The starting design was a 65-residue minibinder that rested two helices against a largely helical surface of its target, an HTH hxlR-type domain-containing protein.

Target sequence: MDDFNKSATGRRRLKNHDCPIRDVLDRVGDAWSVLAVFKLDSGPLRFNELKRQIDGISQRMLTVTLRNLERDGLITRTVIPSTPPQVEYALTGIGQSLVIPIRALADWAAQSQPIIQQARDTYDLAVRQRQIEEPAAANEETSA

Starting binder sequence: SDAYEILMEAMLSHFRSTLRENGIESKEEIEEALAQQYVAMKQLFDIMGLPNFEEFFEEFERRIQ

The two are predicted to dock like this:
Amino acid sequence: MDDFNKSATGRRRLKNHDCPIRDVLDRVGDAWSVLAVFKLDSGPLRFNELKRQIDGISQRMLTVTLRNLERDGLITRTVIPSTPPQVEYALTGIGQSLVIPIRALADWAAQSQPIIQQARDTYDLAVRQRQIEEPAAANEETSA
Amino acid sequence: SDAYEILMEAMLSHFRSTLRENGIESKEEIEEALAQQYVAMKQLFDIMGLPNFEEFFEEFERRIQ
Repeated sequence: MDDFNKSATGRRRLKNHDCPIRDVLDRVGDAWSVLAVFKLDSGPLRFNELKRQIDGISQRMLTVTLRNLERDGLITRTVIPSTPPQVEYALTGIGQSLVIPIRALADWAAQSQPIIQQARDTYDLAVRQRQIEEPAAANEETSA
Repeated sequence: SDAYEILMEAMLSHFRSTLRENGIESKEEIEEALAQQYVAMKQLFDIMGLPNFEEFFEEFERRIQ
């Protein structure tokens, strides 16, 4: 939250919604965007190649998805001089770097979710047993 | 909370913003948007190797509706 925004053009402090971590989280919440990033991790793809690899995505939605990713600096769009000219999309360095933390989070979630669920079940059972054994305390809860 | 709650909140936030920006308000329109969301999220869970997608999406739907 710091001094790097003191450049000549960036003297204003960051607003909360301009926070870089929030921008990244907004992209993670867009499943189409994350799918596109994952498909591009193997190398540049043309529009129709990408559309074929993401099941169920419409042409309109892929266009919007790619524009948003380009606007955020996560991909580049390059015109390949050929006959006819072709457009390729590729991850930027920042776009490539996003794959690692998303994959790490997914790996952790896949390994930990059953353990977390078991802990929740155990806790919820224990809470329910206390309410059965102490019904007067449970009856003090409002019905709001 | 766990990684699934973080993902849930991010996806809910994005989905709600999408509904708002496109003026999607009717029950029928929301159900159509949820069907499209299901297709995207299912693929993401598959490629990421995340288990329990159906339970996750059921909770996602519950928090939207």

On the binder's first helix, M11 and H14 lay over target G29. Along the second, A40 met target W32, Q43 reached target L35 and D55, and L44, I47 and M48 covered a nonpolar patch that included target A31, V34, L35 and F38. Binder loops added contacts with target A106, W108 and A110.

All structures and binding changes described here came from computation, and none was checked by experiment. Each mutant was compared with the parent sequence, meaning the best design up to that point.

## Mutant 1: Q43D

Q43D, in the second helix, gave a large predicted loss in binding. The glutamine had leaned on target L35 and hydrogen-bonded to the backbone of target D55. The mutant could not be placed reliably on the target, but aspartate is shorter and would bring negative charge near D55, either of which could explain the loss.

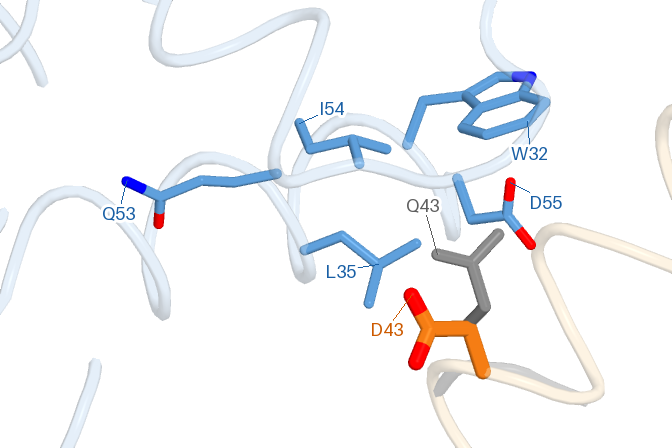
Q43D near target L35 and D55, with the old side chain in gray, the new one in orange and target residues in blue. These views use one predicted model apiece and draw its polar contacts as dashes; the discussion ignores those that don't recur across predictions.

## Mutant 2: A40N

A40N was predicted to diminish binding sharply. In the second helix, alanine had sat against target W32, and asparagine touched target A31 as well. The larger, polar group probably fitted poorly in a space suited to a methyl.

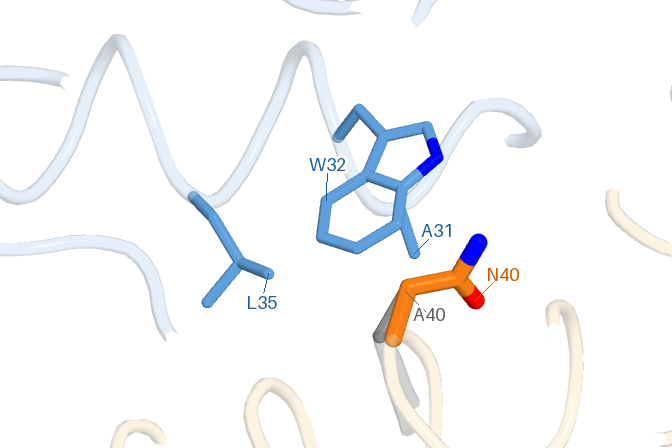
A40N beside target A31, W32 and L35.

## Mutant 3: Q43V

For Q43V the predicted effect was strongly negative, and no dependable bound arrangement emerged. Valine is uncharged, so the likelier problem was a short, branched side chain unable to reproduce glutamine's hydrogen bond to the target D55 backbone.

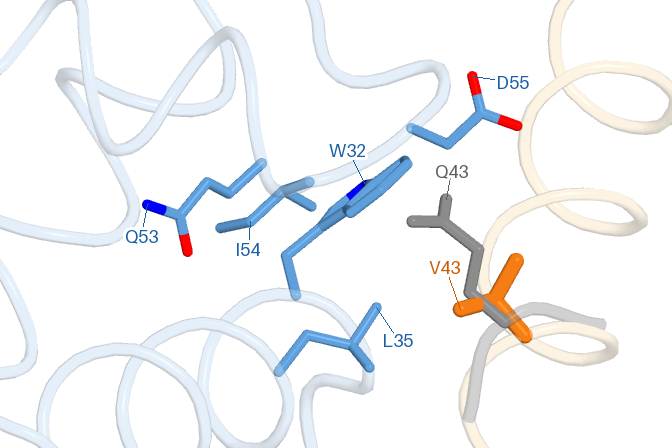
Q43V with target L35, I54 and D55.

## Mutant 4: D2N/L44F

D2N/L44F left predicted binding essentially unchanged. Binder position 2, in the opening loop, only grazed the target in either form. In the second helix, phenylalanine kept leucine's contacts with target A31 and V34 but dropped L35, so the added bulk brought no evident advantage.

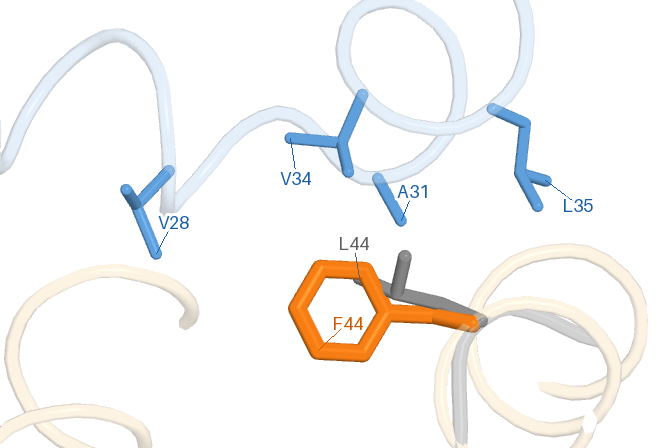
L44F among target A31, V34 and L35.

## Mutant 5: L7W/M11F

L7W/M11F, both in the first helix, produced a predicted gain. Leucine had scarcely reached target V28, whereas tryptophan lay against target V28, I102 and A106. Phenylalanine kept methionine's contact with target G29 and added A31. The rings plausibly covered more nonpolar surface, though this mutant could not separate their contributions. Both entered the parent sequence.

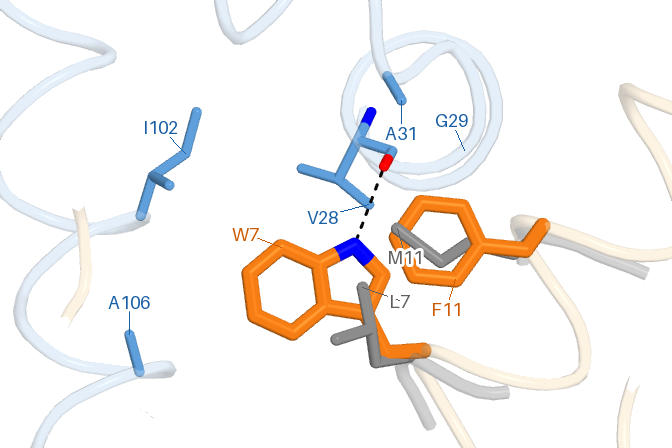
L7W/M11F with target V28, G29, A31, I102 and A106.

## Mutant 6: M48L

M48L was predicted to boost binding and was carried forward. Both side chains reached from the second helix to target F38, I102 and A106, so the contacts did not explain the gain. Leucine is less flexible than methionine and may have given up less freedom on settling into the same site.

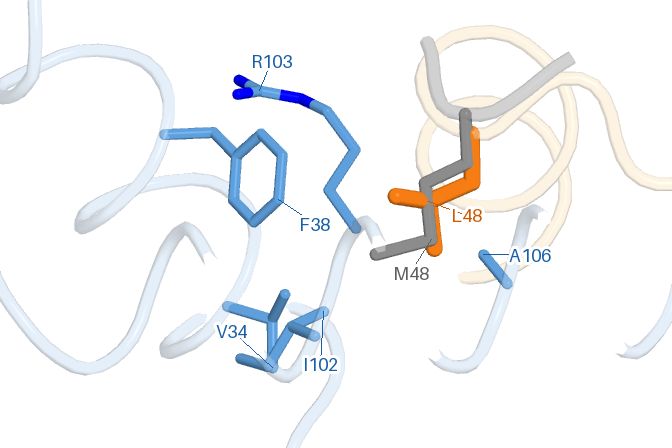
M48L beside target F38, I102 and A106.

## Mutant 7: A40V

A large predicted loss followed A40V. Valine touched target A31 and L35 in addition to alanine's partner, W32. Elsewhere, binder L48 lost target I102 and binder D2 picked up target W108. As with asparagine, the side chain was probably too large, and here it may have nudged the binder out of position.

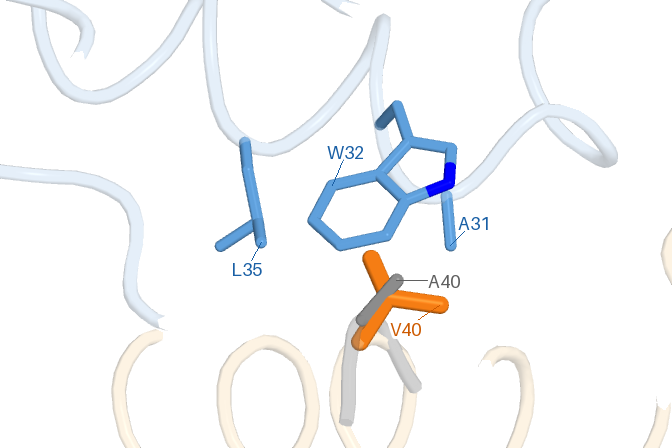
A40V with target A31, W32 and L35.

## Mutant 8: F11W

F11W had a strongly negative predicted effect. Tryptophan stayed on target G29 and formed a hydrogen bond to the target V28 backbone, but gave up phenylalanine's contact with target A31. The new bond apparently could not compensate for a poorer fit of the bigger ring.

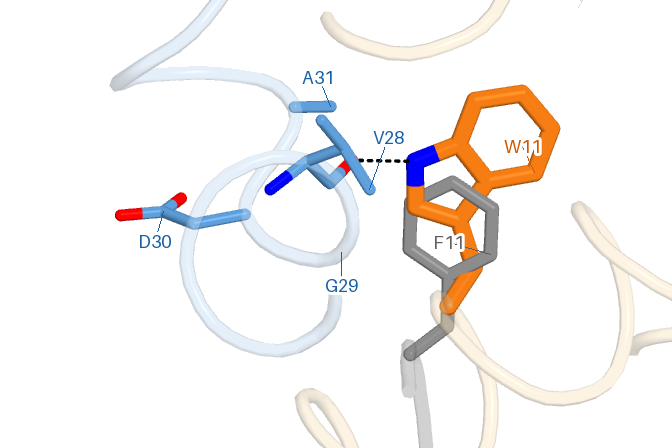
F11W near target V28, G29 and A31.

## Mutant 9: L44N

The predicted effect of L44N was positive, and it joined the parent sequence. Asparagine retained leucine's contacts with target A31, V34 and L35 while adding a hydrogen bond to the A31 backbone. A polar group can suit nonpolar surroundings when it finds a bonding partner, which probably happened here.

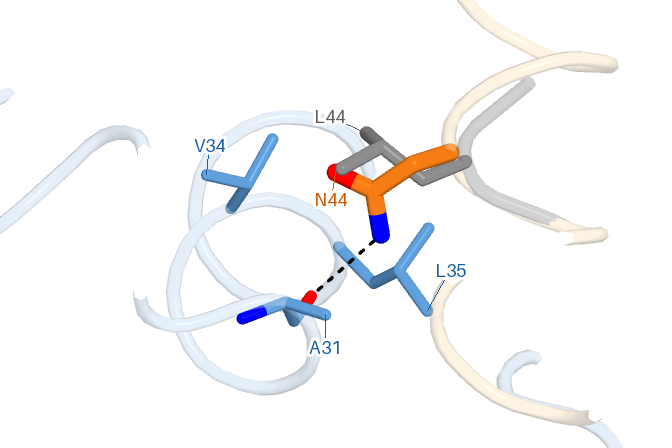
L44N beside target A31, V34 and L35.

## Mutant 10: Q43F/I47W

Q43F/I47W was predicted to diminish binding greatly. In the parent sequence, Q43 had bonded to the target D55 backbone, while I47 had touched target F38 and bonded through its own backbone to target R103. The mutant's placement was too uncertain to interpret. Losing the glutamine may have been enough, so the effect of I47W remained unknown.

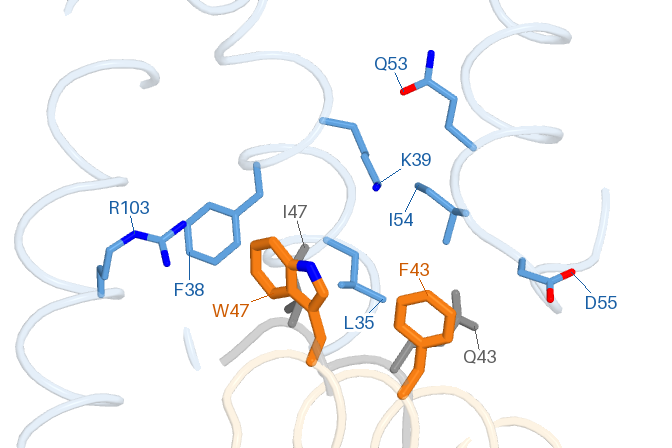
Q43F/I47W with target L35, F38, D55 and R103.

## Mutant 11: Y4Q/S17D

Y4Q/S17D, in the first helix, was predicted to be neutral. Tyrosine's contact with target A109 gave way to a glancing approach by glutamine to target Q113, and binder position 17 had no lasting partner before or after. A new salt bridge between binder D2 and target R120 may have offset the lost packing.

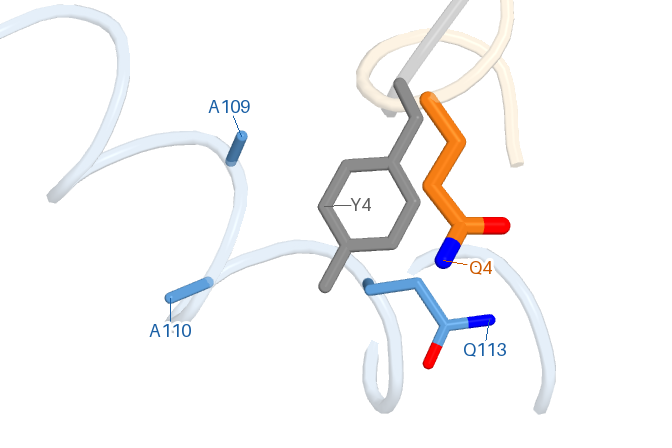
Y4Q near target A109, A110 and Q113.

## Mutant 12: F11L/S13N

F11L/S13N brought a large predicted loss. Leucine held target G29 but not A31, asparagine lost serine's faint contact with target R22, and binder Y4 came away from target A109. The missing A31 contact echoed F11W and pointed toward position 11, although S13N could not be excluded.

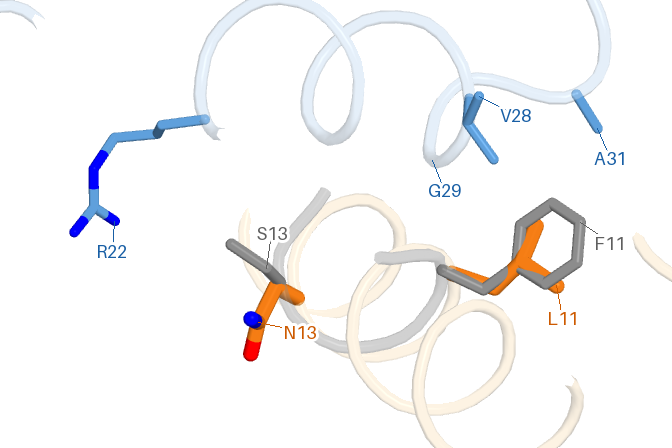
F11L/S13N with target R22, G29 and A31.

## Mutant 13: I6A

I6A was predicted to diminish binding. Isoleucine had extended from the first helix to target L105, whereas alanine made no persistent contact. Shortening the side chain presumably left that hydrophobic surface uncovered.

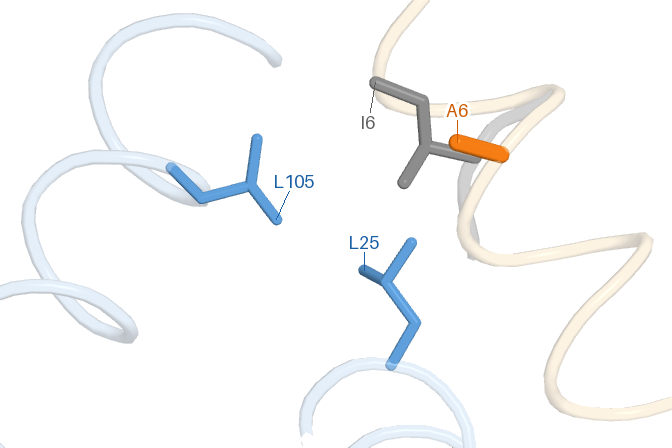
I6A near target L25 and L105.

## Mutant 14: W7L

W7L, a return to the starting residue, gave a predicted loss. Tryptophan had spanned target V28, L105 and A106 in the parent sequence, while leucine merely brushed V28. This reversal isolated position 7 and supported a contribution from the broad indole ring itself.

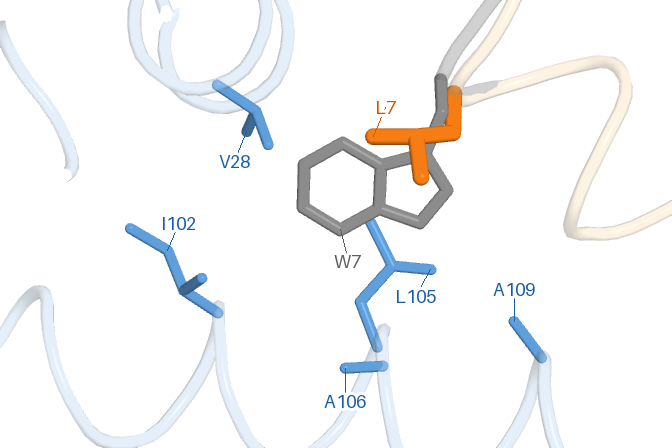
W7L with target V28, L105 and A106.

## Mutant 15: D2A/Q36V

With D2A/Q36V, predicted binding stayed about level. Binder position 2 remained at the fringe, near target R120. In the second helix, valine settled against target W32, which glutamine had only skimmed, but the closer contact yielded no net benefit in this pair.

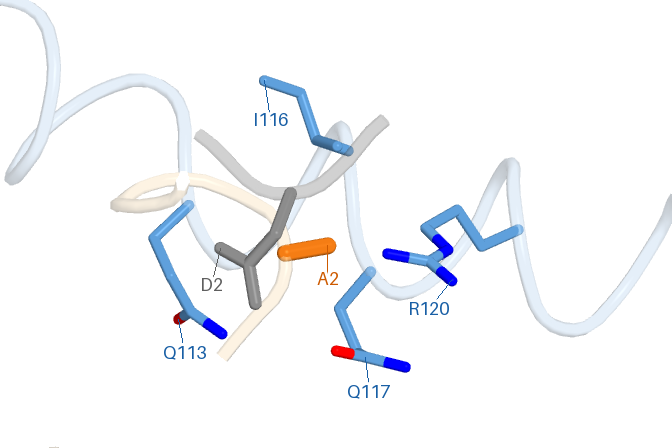
D2A near target Q113, I116 and R120.

## Mutant 16: A3P

A3P made no appreciable difference to predicted binding. In the opening loop, proline kept target A109 and Q113 and exchanged target W108 for I116. Alanine's backbone hydrogen bond to target Q113 also disappeared, so the new packing may have roughly balanced what was lost.

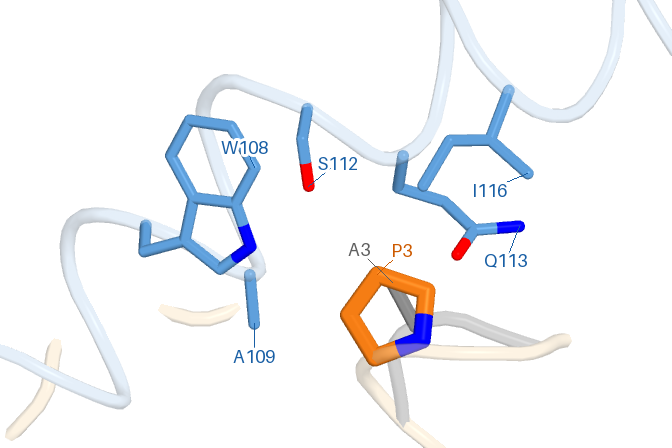
A3P among target W108, A109, Q113 and I116.

## Mutant 17: A10T

For A10T, the predicted loss was large. Alanine, in the first helix, had made only light contact with target L25, V28 and G29, and threonine pressed against them all. Its branched side chain probably crowded a tight gap or buried a hydroxyl without a partner.

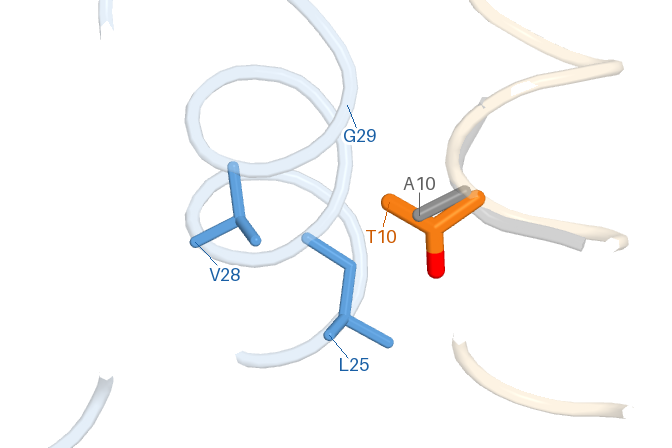
A10T beside target L25, V28 and G29.

## The final design and what the target favored

The best design was mutant 9, which carried L7W/M11F/L44N/M48L. It showed a large predicted gain over the starting design, and its interface was modelled with confidence.

Final binder sequence: SDAYEIWMEAFLSHFRSTLRENGIESKEEIEEALAQQYVAMKQNFDILGLPNFEEFFEEFERRIQ

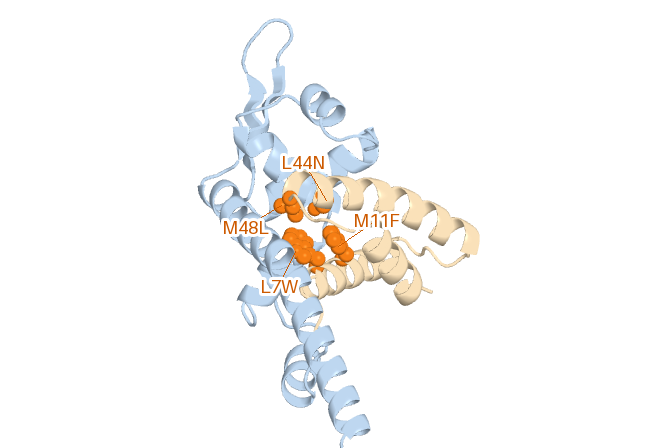
The whole final complex, with the target in pale blue, the binder in pale orange and side chains that differ from the start as orange spheres.

On the binder's first helix, the predictions favored hydrophobic side chains of particular sizes: isoleucine at 6 against target L105, tryptophan at 7 across target V28, L105 and A106, and phenylalanine at 11 over target G29 and A31. On the second, they favored leucine at 48 against target F38, I102 and A106, together with amides that bonded to the target backbone, glutamine at 43 to D55 and asparagine at 44 to A31. Binder H14 and I47 also belonged to the interface, but neither was varied alone, while positions 2, 3, 4, 17 and 36 tolerated the substitutions tried.

The predictions argued against replacing binder Q43, shrinking positions 6 or 7, or exchanging F11 for tryptophan or, less certainly, leucine. They also favored keeping alanine at binder positions 10 and 40, where every larger residue tried made more contact with the target and still gave a large predicted loss.